Engineer: The target is 50S ribosomal protein L6 from Bacteria candidate phyla.

Target sequence: MSRLGKMTVAIPEGVNVTLNGNSIFVKGPKGEITKCFPDRVSVKIEKKGIVVNRNDETKISNMNQGLLRSIINNMVIGVTQGYIKELVLEAREYKAQLDGTSLKLSLGFSNPVIMKAPDGIKFEVIDEKRVTVSGRDKDLVGQIAANIKKLRKWEPYVSKGIKFKGEKLRKKERKTGVGV

Starting minibinder: HDPDDFDFDAFTGSELRELVEALAKMMPSLKSAYEEFLAQGGKPEGAKRVLEEMYEQDGDLRELLNQ

Co-folded model of the target and the binder:
Amino acid sequence: MSRLGKMTVAIPEGVNVTLNGNSIFVKGPKGEITKCFPDRVSVKIEKKGIVVNRNDETKISNMNQGLLRSIINNMVIGVTQGYIKELVLEAREYKAQLDGTSLKLSLGFSNPVIMKAPDGIKFEVIDEKRVTVSGRDKDLVGQIAANIKKLRKWEPYVSKGIKFKGEKLRKKERKTGVGV
Amino acid sequence: HDPDDFDFDAFTGSELRELVEALAKMMPSLKSAYEEFLAQGGKPEGAKRVLEEMYEQDGDLRELLNQ
């Protein structure tokens, strides 16, 4: 939609939003997130919700407005519902275990890989083959999940590697030929 | 030329550098990529390439840029 940056982000029940300078603080049932935003945009809390304005009519300020509005929306969803990514270790010799809050991955290297959970990230392991990464910050959850996946990139000829759940058999209600 | 893709050529290199720096404040993934690029001797003028590489790899970034 051509005016996404001007759209208000609704503040659901249980969510508190505070502004301090160029920082926005969002708190909800699943925790709190703070992010800084660039000088080209400003944020105001109104009765309808969170409004993002641009400081001029340049193309780049218009883009920053839309991006910040979308990121604020993700923050609200993150502190209410949260974000989760699931990975699958597809090889007989691969094994995932929890070591306290850290993730221990036996991936056929000389030593297991130990990955510490950053603040706001929780690892869970199912059947030593499935790892979930969850947290309130969508980008951080995605980054951590991608870092795990990169430890063993998918090798289609031997069907081994780490992949996101659903990459092969998501059944994409749309099957092969999903647009673009 | 794909109308459904983000048009990098619609922006100057200076604008794309500014966009990368703004996104790095808000997105840990892009912050990490940009800081690593700079630490390896990359120049801020190469920020466009960082954004292009992340765009190809990161579906969340593609969604954000194509709003």
């Amino acid at each position: 939609m051509s005016r996404l940056g001007k759209m208000t982000v609704a503040i659901p029940e249980g969510v508190n939003v505070t502004l301090n300078g160029n920082s926005i603080f969002v708190k909800g049932p699943k925790g709190e997130i703070t992010k800084c935003f660039p000088d080209r945009v400003s944020v105001k809390i109104e009765k309808k919700g969170i409004v993002v304005n641009r400081n001029d009519e340049t193309k780049i300020s218009n883009m920053n407005q839309g991006l910040l509005r979308s990121i604020i929306n993700n923050m609200v969803i993150g502190v209410t519902q949260g974000y989760i990514k699931e990975l699958v270790l597809e090889a007989r010799e691969y094994k995932a275990q929890l070591d306290g809050t850290s993730l221990k991955l036996s991936l056929g290297f000389s030593n297991p890989v130990i990955m510490k959970a950053p603040d706001g990230i929780k690892f869970e392991v199912i059947d030593e083959k499935r790892v979930t990464v969850s947290g309130r910050d969508k980008d951080l959850v995605g980054q951590i999940a991608a870092n795990i996946k990169k430890l063993r990139k998918w090798e289609p000829y031997v069907s081994k590697g780490i992949k996101f759940k659903g990459e092969k058999l998501r059944k994409k209600e749309r099957k092969t030929g999903v647009g673009v | 030329h794909d109308p459904d893709d983000f048009d990098f050529d619609a922006f100057t290199g200076s604008e794309l550098r500014e966009l990368v720096e703004a996104l790095a404040k808000m997105m840990p993934s892009l912050k990490s990529a940009y800081e690593e690029f700079l630490a390896q001797g990359g120049k801020p003028e190469g920020a466009k390439r960082v954004l292009e590489e992340m765009y190809e790899q990161d579906g969340d970034l593609r969604e954000l840029l194509n709003q």

Analyst: Every structure here, and every verdict on how a mutation affects binding, is computed rather than measured.

Engineer: The first round is E63Q on the binder. What does it do?

Analyst: E63, in helix 4, forms a salt bridge with the target's K138. The variant scores level with the starting design, which remains the incumbent. The neutral glutamine only grazes K138, so that charge pair seems to contribute little.

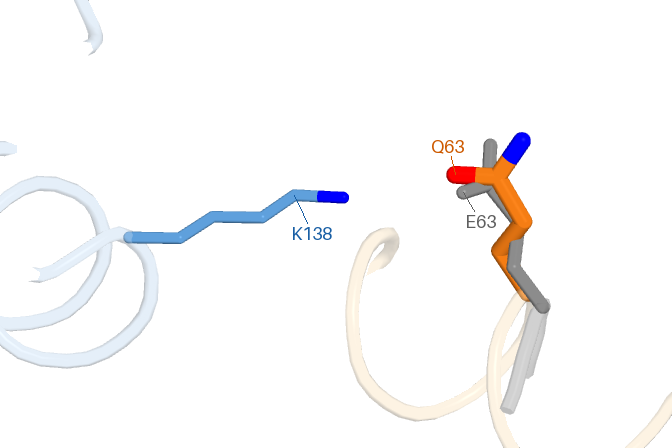
E63Q beside target K138, with the old side chain in gray, the new one in orange and the target in blue. Here and below, any dashes link polar atoms that lie close in one sampled model; the text goes by what most predictions agree on, which may be fewer bonds.

Engineer: What about E63D, which keeps the charge?

Analyst: This shortens the side chain that reaches target K138, and predicted affinity is about the same. Aspartate makes no lasting contact, and binder Q67 leaves target L4. Both substitutions suggest the bridge is dispensable, though E63 stays.

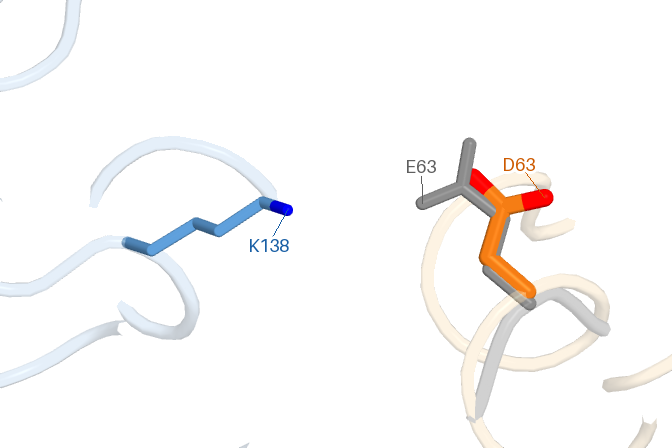
E63D, shown with target K138.

Engineer: How does M26Q fare?

Analyst: M26, in helix 1, nestles against target F37, P38 and I71 and has a backbone hydrogen bond with K35. Predicted affinity decreases. Glutamine keeps only I71, which binder L64 loses, while binder L19 gains target I60. A polar amide probably suits this greasy patch less well than methionine.

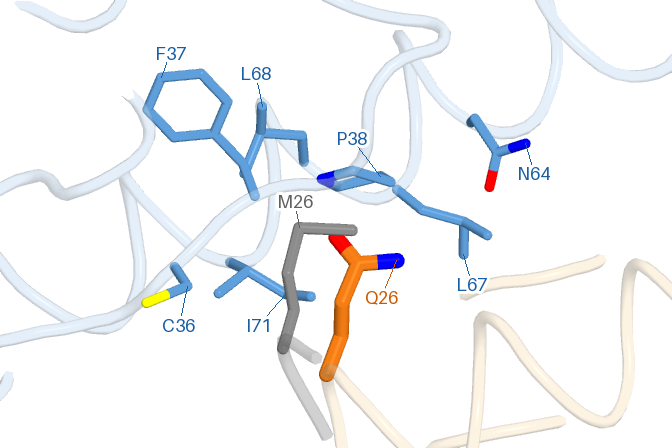
M26Q among target residues including F37, P38 and I71.

Engineer: And L19M, in the same helix?

Analyst: L19 rests against target M63. The mutation scores on a par with the incumbent and is not kept. Methionine reaches both I60 and M63 of the target, and binder L64 picks up target S70. Either hydrophobic side chain appears adequate, with no evident benefit from the added contacts.

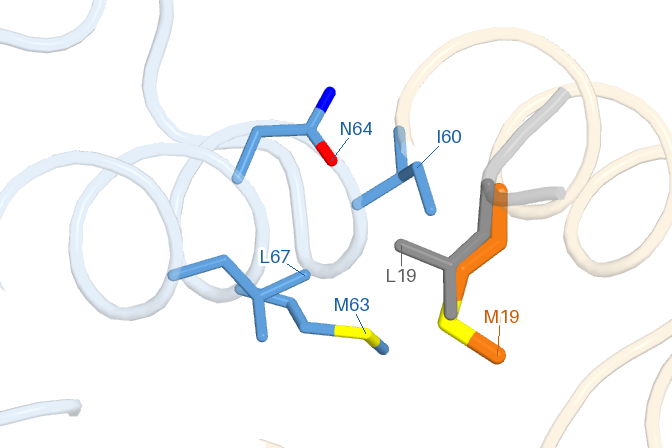
L19M with target I60, M63, N64 and L67.

Engineer: What happens with L64T?

Analyst: L64, in helix 4, leans on target I71. This variant scores below the incumbent. Threonine touches target L67 instead, and binder Q67 loses target L4. The shorter, more polar side chain likely covers this hydrophobic helix face less well.

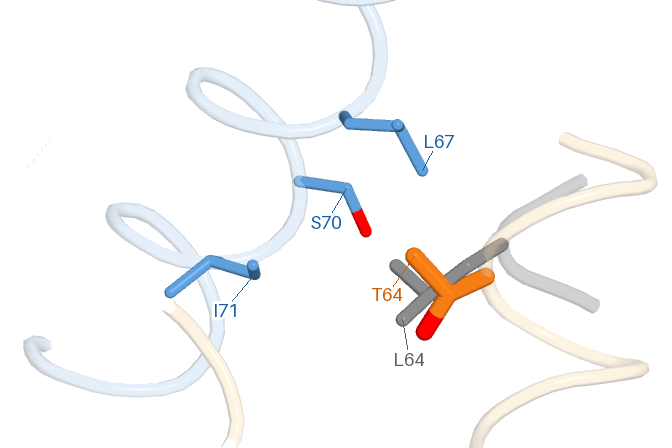
L64T near target L67, S70 and I71.

Engineer: What about its neighbor, with L65P?

Analyst: L65 lies against target L67. With proline, predicted affinity decreases. The binder shifts, position 65 meets target M63, and binder S29, L64 and Q67 part from target Q143, I71 and L4, respectively. Proline lacks the backbone NH that helices use for hydrogen bonding, so it may distort helix 4.

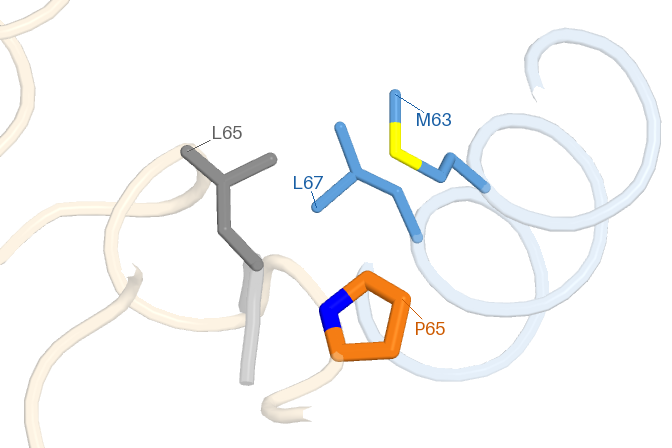
L65P alongside target M63 and L67.

Engineer: The next round is F11I. What does that position do?

Analyst: F11 sits in a binder loop and spans target K59, I60 and M63. Isoleucine scores below it. Only the M63 contact survives, although binder L19 gains target I60. The broad ring probably covers surface that a compact, branched side chain cannot.

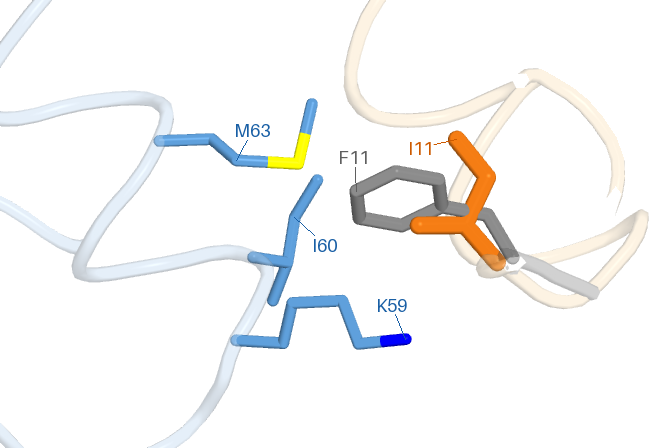
F11I facing target K59, I60 and M63.

Engineer: Back at position 26, what does M26E do?

Analyst: It replaces the methionine lying against target F37, P38 and I71, and predicted affinity decreases sharply. No reliable binding arrangement emerges, so there are no new contacts to describe. Burying a charge is likely costlier still than burying glutamine's amide. The starting design is still the incumbent.

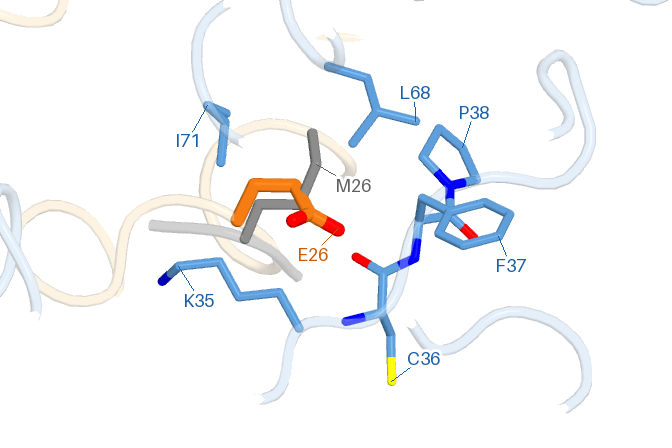
M26E laid onto the earlier design's pose, with target residues including F37, P38 and I71.

Engineer: And K25M, one residue earlier?

Analyst: K25, in helix 1, only brushes target C36. Predicted affinity increases, and this variant becomes the incumbent. Methionine settles against target C36, F37 and P38. Exchanging a charged tip for a nonpolar one plausibly extends the hydrophobic contact that binder M26 makes next door.

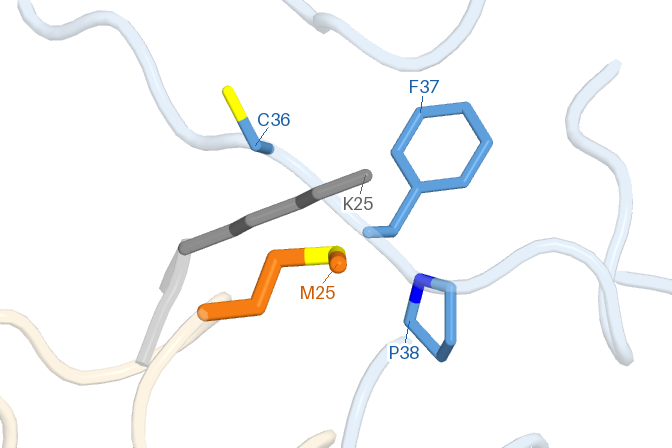
K25M next to target C36, F37 and P38.

Engineer: With M25 carried forward, how does Y55D compare?

Analyst: Y55, in helix 3, has no persistent partner on the target. The variant scores about even, so the incumbent stands. Aspartate has no partner either, but the binder repositions. Its E53 pairs with target K150, and its F11 and Q57 meet target I60 and G142. Meanwhile, its S29, E63 and L64 lose interactions with target D139, K138 and I71. These changes may cancel out.

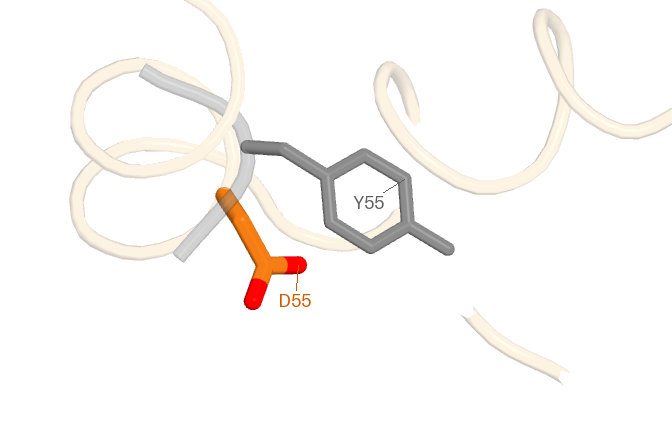
Y55D, with the old binder laid onto the new pose and no target residue near enough to draw.

Engineer: What if the mutation is Y55G?

Analyst: That removes the same noncontacting ring, and the result scores below the incumbent. Glycine also stays clear of the target. Binder E15 and E63 lose salt bridges to target K59 and K138, and binder M27 replaces L64 against target I71. Since aspartate is tolerated, glycine's flexibility loosening helix 3 is a likelier cause than the missing ring.

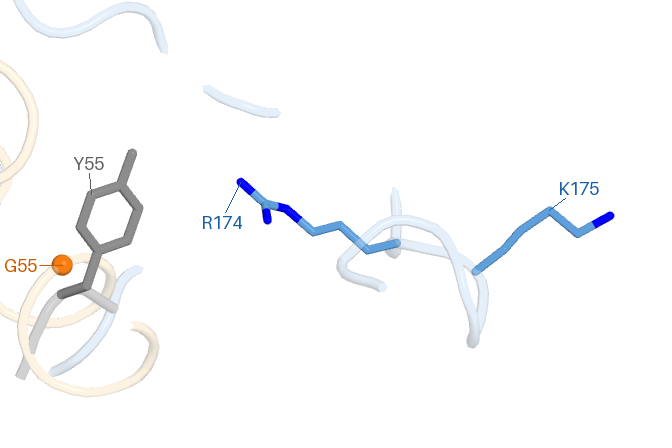
Y55G, shown with target R174 and K175.

Engineer: What comes of D60L?

Analyst: D60, in helix 4, skims target K138, D139 and G142. Leucine scores above it and joins M25 in the new incumbent. It sits against K138 and D139, whose side chains offer carbon surface beneath their charged ends. The gain may reflect that contact, the removal of an acid near D139, or both.

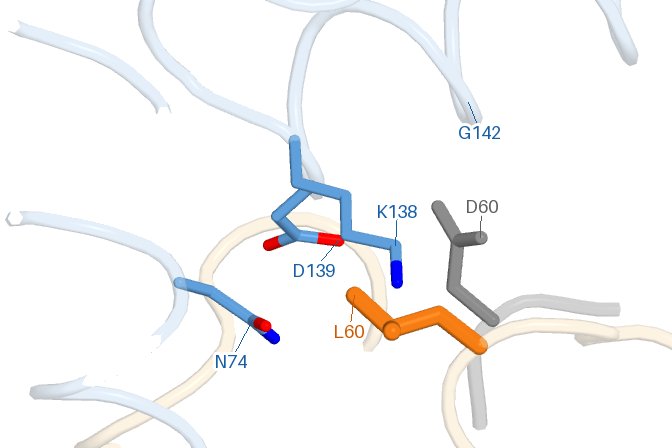
D60L amid target N74, K138, D139 and G142.

Engineer: How about L19K?

Analyst: In the incumbent, L19 touches target I60 and M63. The lysine variant scores far below it and cannot be placed on the target with any certainty. Since methionine is tolerated here, the problem is probably a charge forced against nonpolar residues.

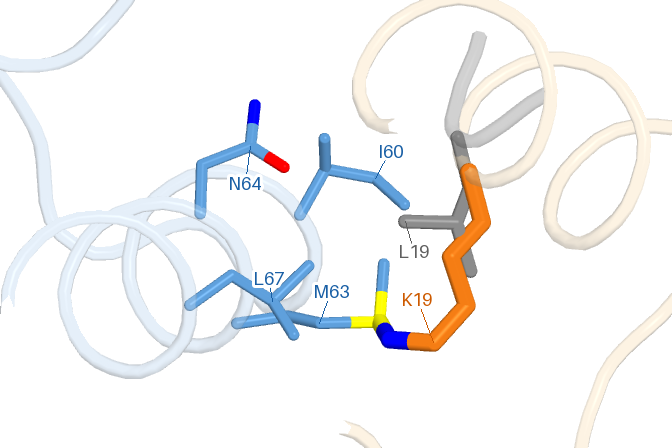
L19K with target I60, M63, N64 and L67.

Engineer: What does M25G do?

Analyst: M25 covers target C36, F37 and P38. Predicted affinity decreases, so methionine stays. Glycine retains just a glancing contact with C36, and binder E18 loses target I60. This supports the value of nonpolar bulk at position 25, though glycine may also weaken the helix.

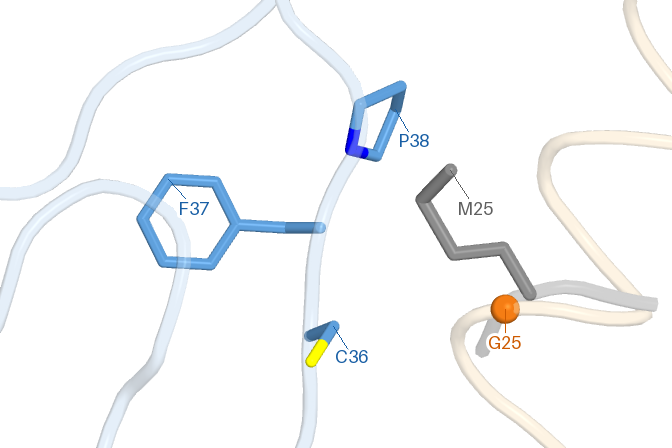
M25G beside target C36, F37 and P38.

Engineer: And A22Q, one helical turn away?

Analyst: A22 sits against target P38. The mutation brings a large decrease in predicted affinity. Yet glutamine touches target P38 and R40 and hydrogen-bonds to N64, and binder D58 no longer lies close to the like-charged target D139. Those contacts do not explain the drop. Perhaps the space is too tight for a long polar side chain.

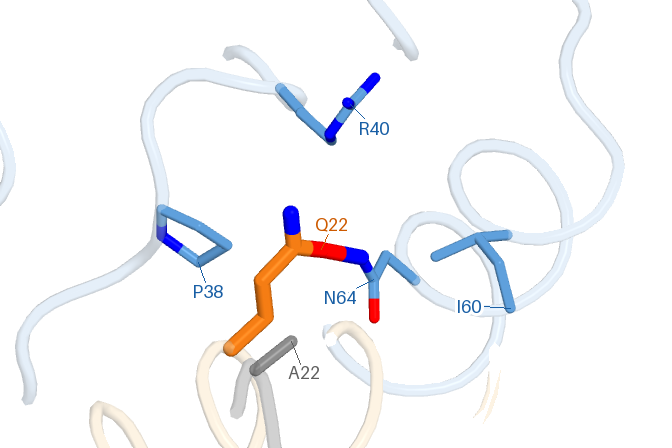
A22Q among target P38, R40, I60 and N64.

Engineer: What is the effect of D58N?

Analyst: D58, in a binder loop, holds its negative charge near target D139. Predicted affinity increases, and the incumbent now carries N58 with M25 and L60. Asparagine makes only faint contact with D139. As it is similar in size but neutral, relief of repulsion is the likely reason.

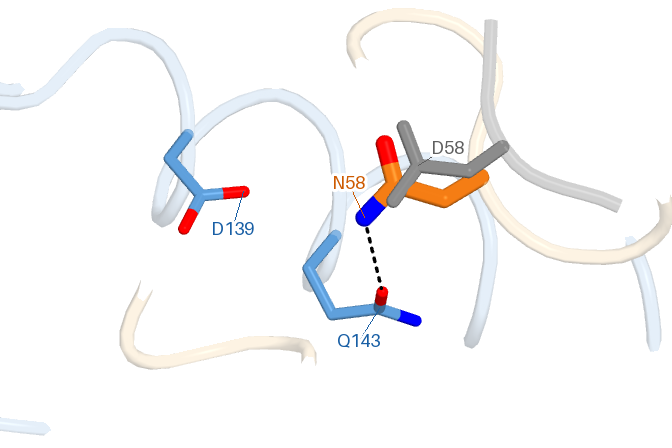
D58N near target D139 and Q143.

Engineer: How does E15V turn out?

Analyst: E15, in helix 1, rests on target I60. Predicted affinity is essentially unchanged, and E15 is retained. Valine touches I60 too. Binder L19 and L23 gain target I60 and L67, while binder A10 loses its backbone hydrogen bond to target K59, and binder E18 and L65 no longer nestle against target R40 and L67. The charge at position 15 appears unnecessary.

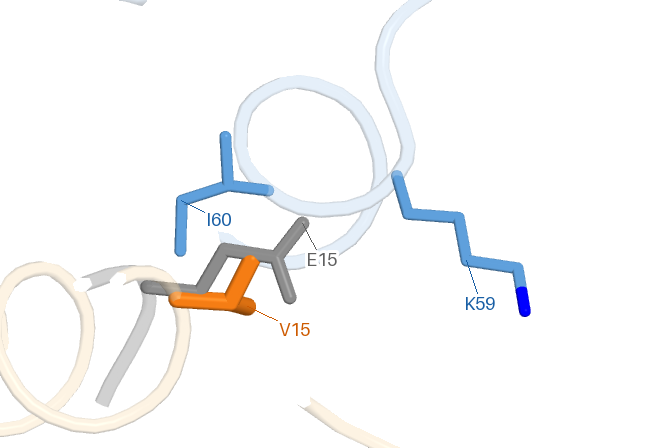
E15V with target K59 and I60.

Engineer: Which design ranks best overall?

Analyst: The one combining K25M, D58N and D60L. It scores far above the start, and its interface is predicted with confidence.

Its sequence: HDPDDFDFDAFTGSELRELVEALAMMMPSLKSAYEEFLAQGGKPEGAKRVLEEMYEQNGLLRELLNQ

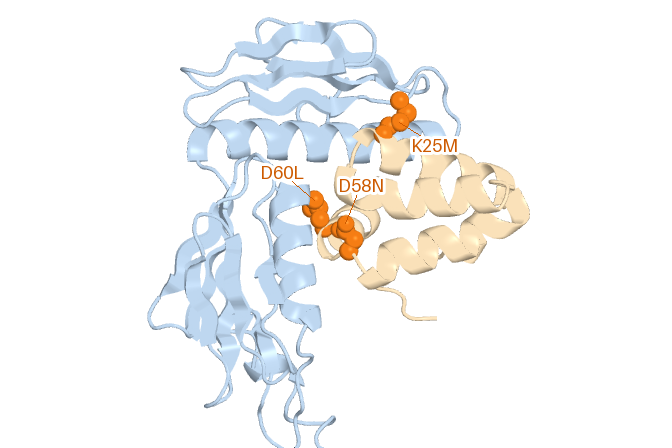
The final complex, with the target in pale blue, the binder in pale orange and the side chains changed by K25M, D58N and D60L as orange spheres.

Engineer: So what does this target want from a binder?

Analyst: The predictions favor broad hydrophobic coverage. Methionines at binder positions 25 and 26 cover the target's C36, F37 and P38, with M26 also reaching L67, L68 and I71. Along the target helix from K59 to I71, the binder does best with phenylalanine at 11, leucine or methionine at 19, and leucines at 64 and 65. Small alanine is preferred at 22, facing target P38.

Near target D139, they favor neutral binder residues over acids: asparagine at 58 and leucine at 60. Binder positions 15 and 63 tolerate losing their charge, even where that costs a salt bridge.

The changes most strongly disfavored are lysine at binder position 19, glutamate at 26 and glutamine at 22. The predictions also argue against polar side chains at 26 and 64, and against helix breakers, namely proline at 65 and glycine at 25 or 55.